# Side-chain swaps in an antibody Fv against peptidyl-prolyl cis-trans isomerase C

Target, peptidyl-prolyl cis-trans isomerase C: MARASARHILVKTREEAEKLKQRLEKGEDFAVLAKKYSLCPSKKQGGDLGEFGPGQMVKAFDDVVFKKALLTIHGPVKTRFGFHLIQTLYRS

Starting Fv: VH: EVQLQQSGAELVKPGASVKLSCTASGFTNTKVDYHWVKQRPEQGLEWIGRIYLADGDTKYDPKFQGKATITADTSSNSAYLQLSSLTSEDTAVYYCSRALVLSNKNYWGQGTLVTVSA VL: DIQMTQSPSSLSASLGGKVTITCKASQDIRKELAWYQHKPGKGPRLLIHYASSLQPGIPSRFSGSGSGRDYSFSISNLEPEDIATYYCLQSYSGSTFGGGTKLEIK

This is the structural model for those sequences.
């Protein structure tokens, strides 16, 4: 069965997500930005969502984690929760 | 799949306390909310509160503050509901549910009957 | 504190018919509303999330709609297994169940 590990930063607006993405691309620490800016409870663990299988997360998020390149910062991805920056750390 | 197992039925005296458990089986992620829900006989469902398993953060319906205490144990993937100063109004079936953050799915336990009787 | 007013409290309908249940929130809940089916002796069953999105495996005869403060839920082509109590649940701020609607088939 496929499994993946991912982390994310959730913010309210596309503009805020775009700005954070640029900061990540310039080398700022993902976990630090997650702790400071993310709206998700996972912020306290640096945005870490642990390990999960296909179909467990909302569709737009799931598609990134199971279909797109590992380790690349993807986003902004819109879901009903807001806008996400997503990094898939491992996929089996 | 994920299954939730709740502790067995309780028969307790007014004024006492009781602690109910809800345990997830299988390989489970700790980035989950556990919710507790009350249903008195012939009554509707009432949300009591929830706990985020990974860090113990809680939120309660104001009606249950002081009555209910929700705790968790990450090592056993368990959540607990403690009810204090029991009265006949606390006689109910108590359900737990579990939802992964960012998920549209949740899972429910079988319910635990608490009977408060003199 | 968000209150949910669910109507009606009970319904009686014929097999093959259609019923509609409504929930009104005390404030805008931005579609953070679910519909549950609850039968005695079992845990609640999630039917619809985010006002209108069916859970996997739920028949299309169940539907939901609404936004803001006003939400509705319908069951068409009623079957005997639909005898249950139905609840809305808001999850915008904390969580609050509606009062429930008992559905009977006559």
């Amino acid at each position: 069965m496929a499994r993946a590990s991912a982390r994310h930063i959730l913010v309210k607006t596309r503009e805020e997500a775009e700005k954070l993405k640029q900061r990540l691309e310039k080398g700022e620490d993902f976990a630090v930005l997650a702790k400071k800016y993310s709206l998700c409870p996972s912020k306290k663990q640096g945005g870490d969502l642990g390990e999960f299988g296909p179909g467990q997360m909302v569709k737009a998020f799931d598609d990134v984690v199971f279909k797109k390149a590992l380790l690349t910062i993807h986003g902004p991805v819109k879901t009903r929760f807001g806008f996400h920056l997503i990094q898939t750390l491992y996929r089996s | 799949e994920v299954q939730l197992q709740q502790s067995g039925a309780e028969l307790v005296k007014p004024g006492a306390s009781v602690k109910l458990s809800c345990t997830a089986s299988g390989f489970t992620n700790t980035k989950v909310d556990y919710h507790w829900v009350k249903q008195r006989p012939e009554q509707g469902l009432e949300w009591i509160g929830r706990i985020y398993l990974a860090d113990g953060d809680t939120k309660y319906d104001p009606k249950f503050q002081g009555k209910a205490t929700i705790t968790a144990d990450t090592s056993s993937n368990s959540a607990y509901l403690q009810l204090s100063s029991l009265t006949s109004e606390d006689t109910a079936v108590y359900y737990c549910s579990r939802a992964l953050v960012l998920s549209n799915k949740n899972y429910w336990g079988q319910g635990t009957l608490v009977t408060v009787s003199a | 504190d968000i209150q949910m007013t669910q109507s009606p409290s009970s319904l009686s309908a014929s097999l093959g018919g259609k019923v509609t249940i409504t929930c009104k929130a005390s404030q805008d809940i931005r579609k953070e509303l679910a519909w549950y089916q609850h039968k005695p002796g079992k845990g609640p069953r999630l039917l619809i999330h985010y006002a209108s999105s069916l859970q996997p495996g739920i028949p299309s005869r169940f539907s939901g709609s609404g936004s803001g403060r006003d939400y509705s839920f319908s069951i068409s082509n009623l079957e005997p297994e639909d005898i249950a109590t139905y609840y809305c649940l808001q999850s915008y701020s904390g969580s609050t169940f509606g009062g429930g609607t008992k559905l009977e088939i006559k």

Every structure and outcome here was computed rather than measured, so effects on binding are plausible estimates at best. Binder residues carry H: or L: for the heavy or light chain, and target residues have no prefix. Numbering runs sequentially along each chain. The parent is the best design at the time of each mutant.

In the starting model, H:L102 of CDR-H3 sat in a largely hydrophobic pocket formed by H8, L49, M57, F61, F81 and H84. CDR-H1 and CDR-H2 met the stretch from P41 to E51, with salt bridges from H:K31 to D48 and from H:D55 to K44. The light chain engaged R80.

## CDR-H3 along Q56 and M57

H:L100→T, when compared with the parent, produced far looser predicted binding. The leucine had rested against M57, and the mutant could not be placed reliably on the target. Threonine is shorter and more polar, probably a poor partner for methionine.

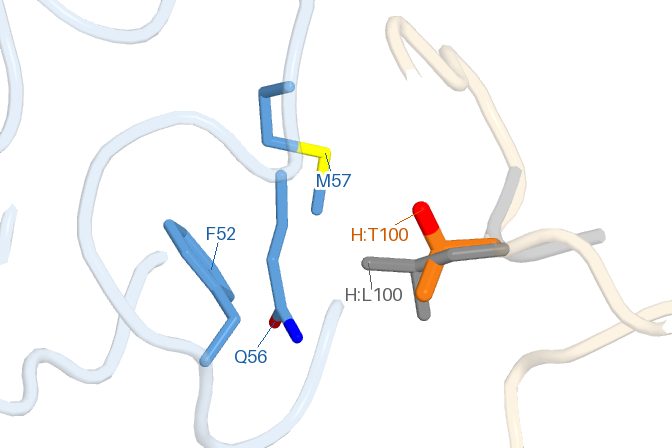
H:L100→T near F52, Q56 and M57, with the old side chain gray, the new one orange and target residues blue. In every panel, a dashed line is a polar contact in that particular model; a bond that most other predictions lack is treated as absent in the text.

Assessed H:L100→V + H:S103→D; the binder was predicted to underperform the parent by a wide margin. H:S103 had hydrogen-bonded to the Q56 backbone, and no dependable arrangement emerged for the mutant. Valine may have fallen short of M57, or aspartate may have failed to replace the serine hydroxyl, but the effects were not separated.

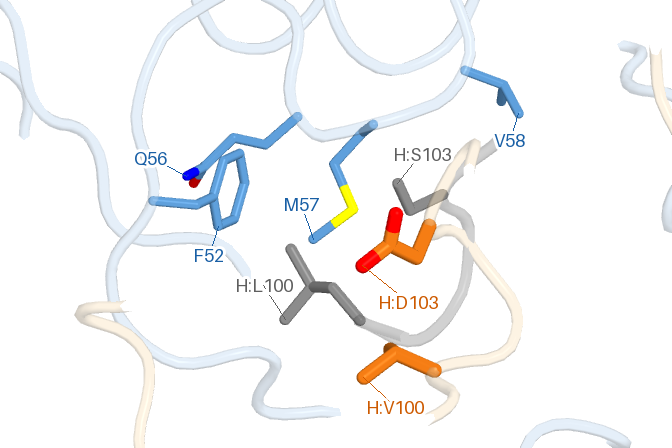
H:L100→V + H:S103→D with F52, Q56, M57 and V58.

## CDR-L1 and CDR-H1

Entry — L:E32→P, binder against the target: a large predicted regression from the parent. This CDR-L1 glutamate had formed a salt bridge with R80. Proline removed the charge and may also have distorted the loop, although the mutant complex was too uncertain to tell.

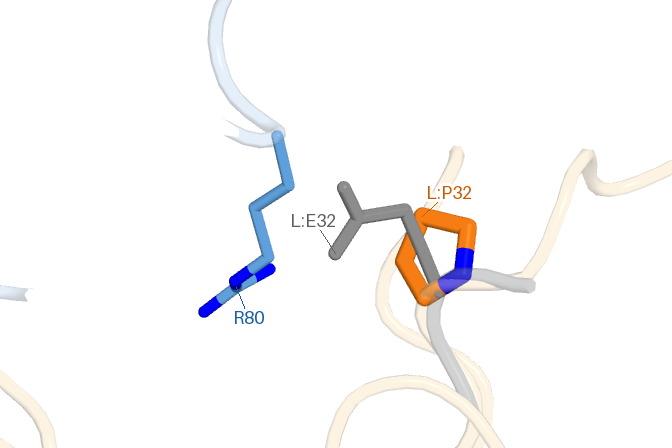
L:E32→P beside R80, with the mutant laid onto the parent's pose.

H:N29→G, set against the parent, gave much weaker modelled binding. The CDR-H1 asparagine had hydrogen-bonded to the backbone of L49 and E51. Glycine has no side chain for those bonds and makes a loop more flexible, either of which could explain why no convincing fit was found.

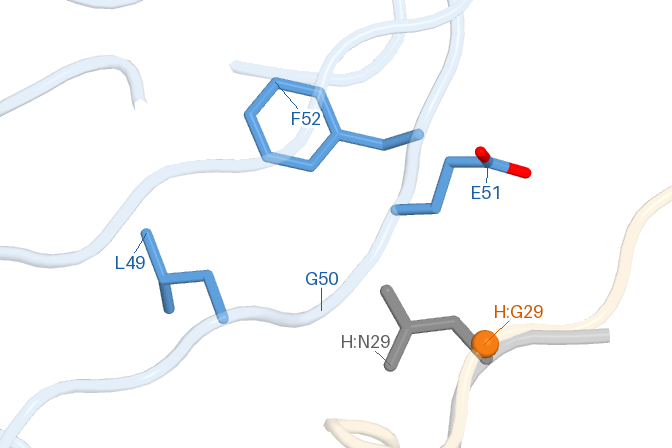
H:N29→G alongside L49, G50, E51 and F52.

## The flanks of CDR-H3 and the light chain at R80

Assessed H:S103→E; the prediction fell far below the parent, with no trustworthy placement. Serine's small hydroxyl had reached the Q56 backbone. Glutamate is longer, charged and normally unable to donate a hydrogen bond, so it probably could not take over.

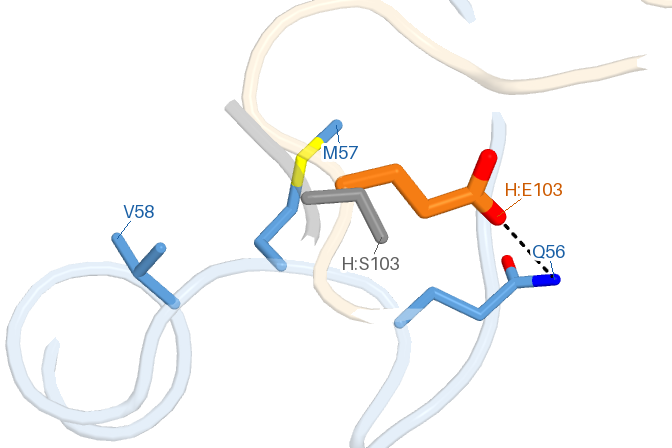
H:S103→E with Q56, M57 and V58.

Entry — H:L100→I: a steep computed regression from the parent. The mutant's contacts could not be established. Isoleucine matches leucine in size and hydrophobicity, so shape seemed to matter beside M57. Threonine, valine and isoleucine all branch at the β-carbon, which this part of the loop may not accommodate.

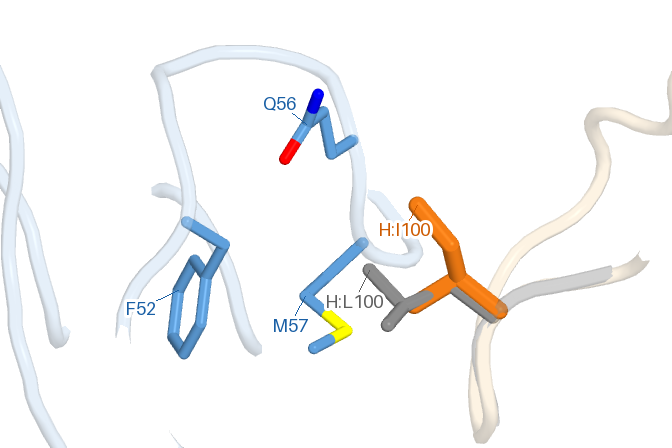
H:L100→I near F52, Q56 and M57.

H:S103→T + L:Y50→M, compared with the parent, produced much looser predicted binding and an unresolved interface. Threonine kept a hydroxyl but added a methyl group where serine had met Q56. Methionine removed the CDR-L2 aromatic ring that had lain against R80. Either swap could have been responsible.

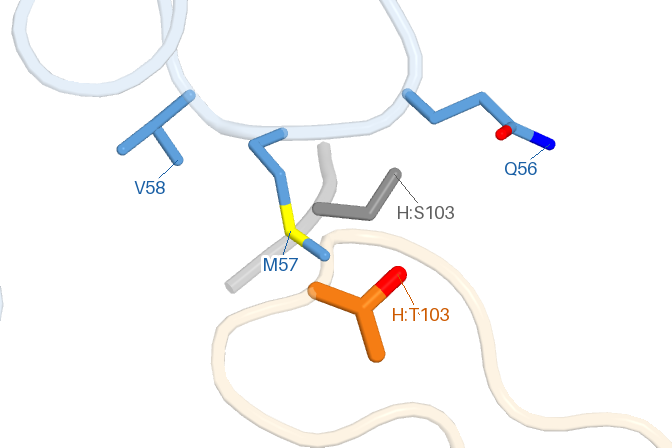
H:S103→T with Q56, M57 and V58.

Assessed H:K105→N + L:E32→Y; the binder was expected to underperform the parent badly. H:K105 had only grazed G55, whereas L:E32 had paired with the charge of R80. Losing that salt bridge seemed the likelier cause, but a double mutant with no reliable geometry could not settle it.

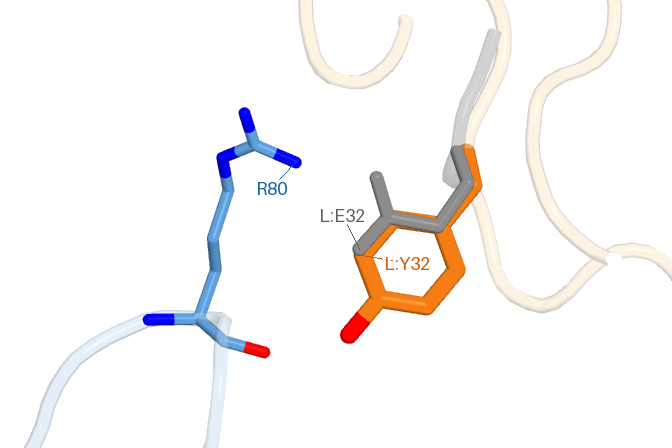
L:E32→Y beside R80, with the mutant overlaid on the parent's pose.

## Around the pocket and its rim

Entry — H:V101→L, binder against the target: a large predicted improvement on the parent. This CDR-H3 valine had scarcely reached L49 and M57, while leucine settled against P41, S42 and L49. Its extra carbon probably filled space left open beside the pocket. Elsewhere, H:K31 gained packing against D48 and H:Y52 gained a hydrogen bond to Q45. This mutant replaced the starting design as parent.

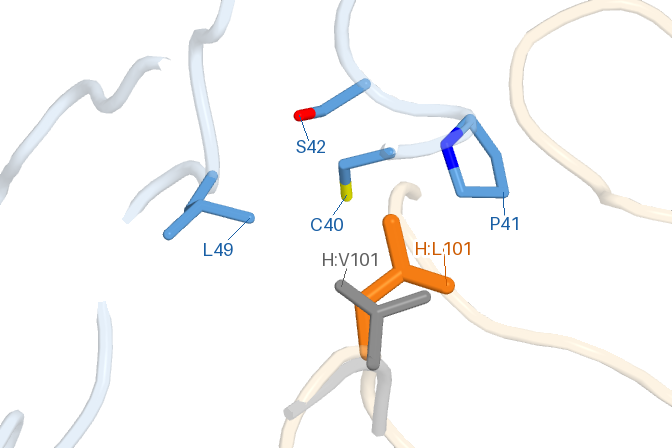
H:V101→L among C40, P41, S42 and L49.

H:S103→D + L:Y50→L, compared with the new parent, gave far looser computed binding, and its position on the target was uncertain. The swaps removed both the hydroxyl bonded to Q56 and the ring against R80. Aspartate may have shared glutamate's difficulty at H:103, but its part in the loss was not isolated.

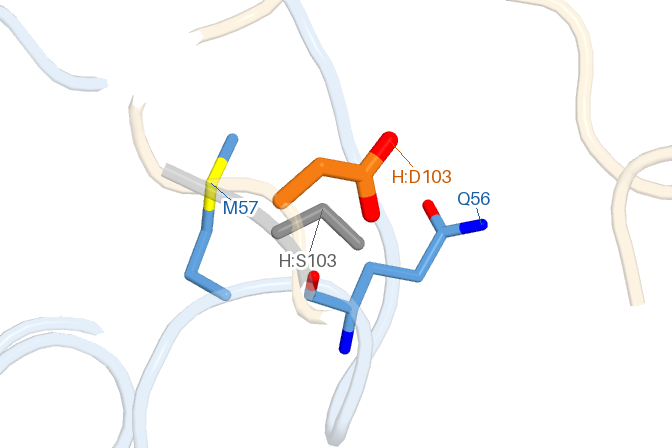
H:S103→D next to Q56 and M57.

Assessed H:L102→I + H:N104→D; the binder was predicted to outperform the parent. Isoleucine kept the pocket contacts and the backbone-to-backbone hydrogen bond with V58. It also touched M57, as leucine had in the starting design but not in the parent. At H:104, a hydrogen bond to R80 became a salt bridge, while contact with V58 remained. Pocket fit, charge pairing or both may have helped, and both swaps were carried forward. H:K105 also gained a hydrogen bond to the G55 backbone.

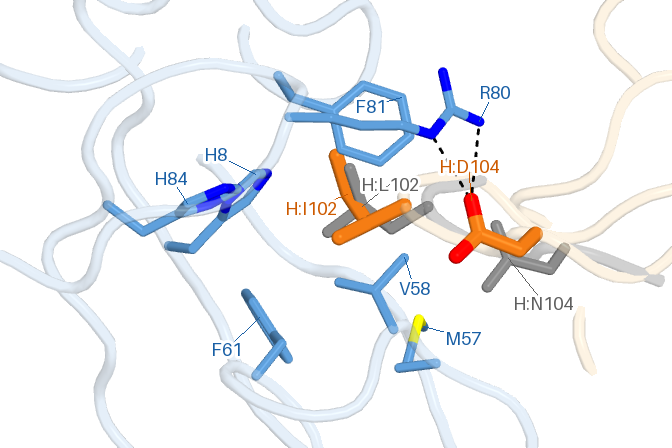
H:L102→I + H:N104→D with H8, M57, V58, F61, R80, F81 and H84.

## The polar edges of the site

Entry — H:F27→W: essentially no predicted change from the parent. The CDR-H1 phenylalanine had only brushed Q56, and the larger tryptophan lay against it. Extra contact with this polar residue apparently added little, and the swap was not kept.

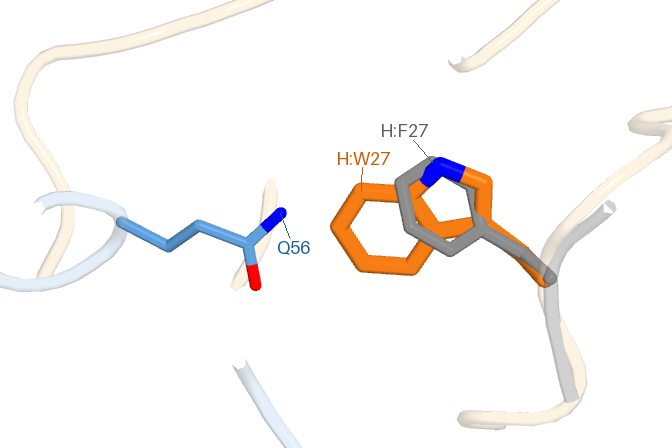
H:F27→W beside Q56.

L:E32→Y alone, when compared with the parent, produced far looser modelled binding, with no credible bound arrangement. Tyrosine can lie against arginine but cannot replace glutamate's salt bridge. R80 seemed to need this acidic partner even with H:D104 present.

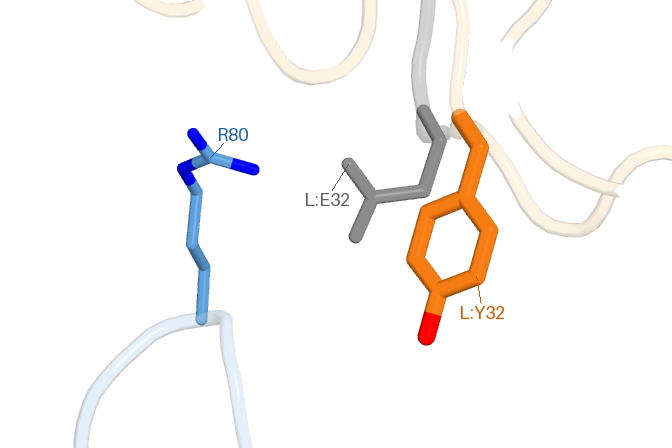
L:E32→Y and R80, with the mutant superimposed on the parent's pose.

Assessed H:F27→V + H:K105→R; the binder outperformed the parent in the prediction, and both swaps were kept. Valine made no consistent target contact, and arginine hydrogen-bonded to the G55 backbone just as lysine had. The contacts did not explain the gain, and neither swap could be credited alone.

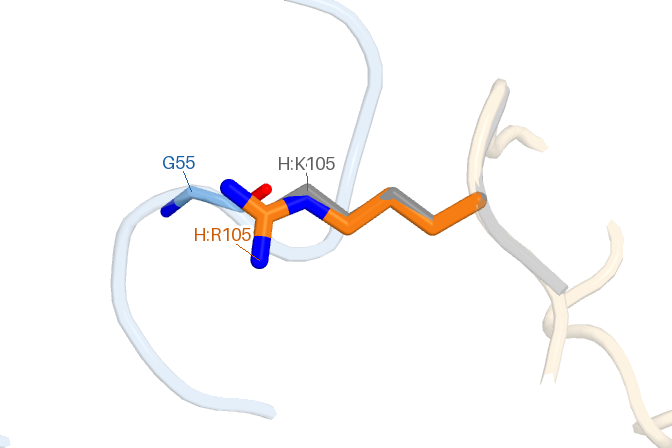
H:K105→R beside G55.

Entry — H:N29→A + H:S103→P: a large predicted regression from the parent, leaving the complex poorly defined. Alanine removed the amide of a residue that had bonded to the L49 and E51 backbone and rested on G50. Proline removed the hydroxyl facing Q56 and may have strained CDR-H3. Either loss would fit the earlier single swaps at these positions.

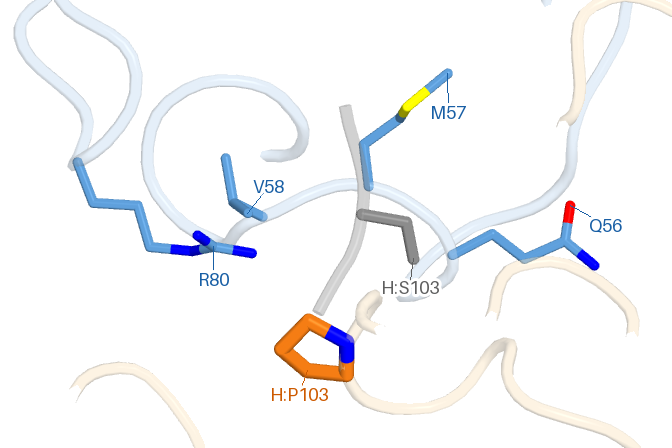
H:S103→P with Q56, M57, V58 and R80, the mutant laid onto the parent's pose.

## The whole interface

The best design carried H:F27→V + H:V101→L + H:L102→I + H:N104→D + H:K105→R. It was predicted to bind far better than the starting Fv, and its interface was modelled with confidence.

Final Fv: VH: EVQLQQSGAELVKPGASVKLSCTASGVTNTKVDYHWVKQRPEQGLEWIGRIYLADGDTKYDPKFQGKATITADTSSNSAYLQLSSLTSEDTAVYYCSRALLISDRNYWGQGTLVTVSA VL: DIQMTQSPSSLSASLGGKVTITCKASQDIRKELAWYQHKPGKGPRLLIHYASSLQPGIPSRFSGSGSGRDYSFSISNLEPEDIATYYCLQSYSGSTFGGGTKLEIK

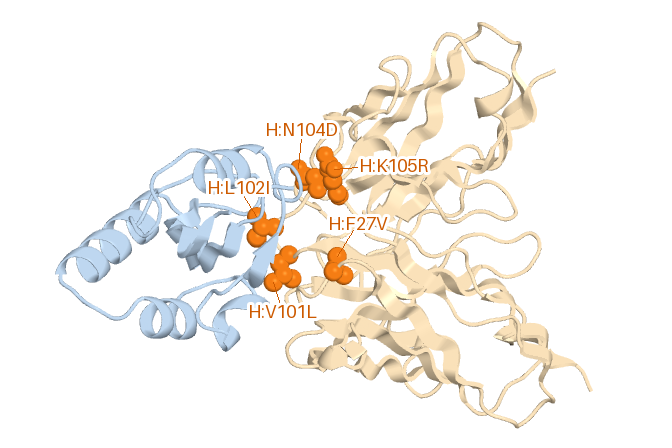
The whole final complex, with the target pale blue, the binder pale orange and side chains that differ from the start as orange spheres.

The predictions favored a hydrophobic CDR-H3 core of particular shape: leucine at H:100 against Q56 and M57, leucine at H:101 reaching C40, S42 and L49, and isoleucine or leucine in the pocket at H:102. Lengthening H:101 was the only gain traced to a single swap.

Around that core, they favored hydrogen bonds to the target backbone, from asparagine at H:29, serine at H:103 and arginine or lysine at H:105. R80 was best served by acids at L:32 and H:104 with tyrosine at L:50, although the latter two positions were only changed in double mutants. The H:K31 and H:D55 salt bridges and the packing of H:Y52 persisted but were never tested. H:27 tolerated both large and small hydrophobic side chains.

The predictions argued against β-branched residues at H:100, replacing the small serine at H:103, stripping the amide from H:29, and removing the negative charge at L:32.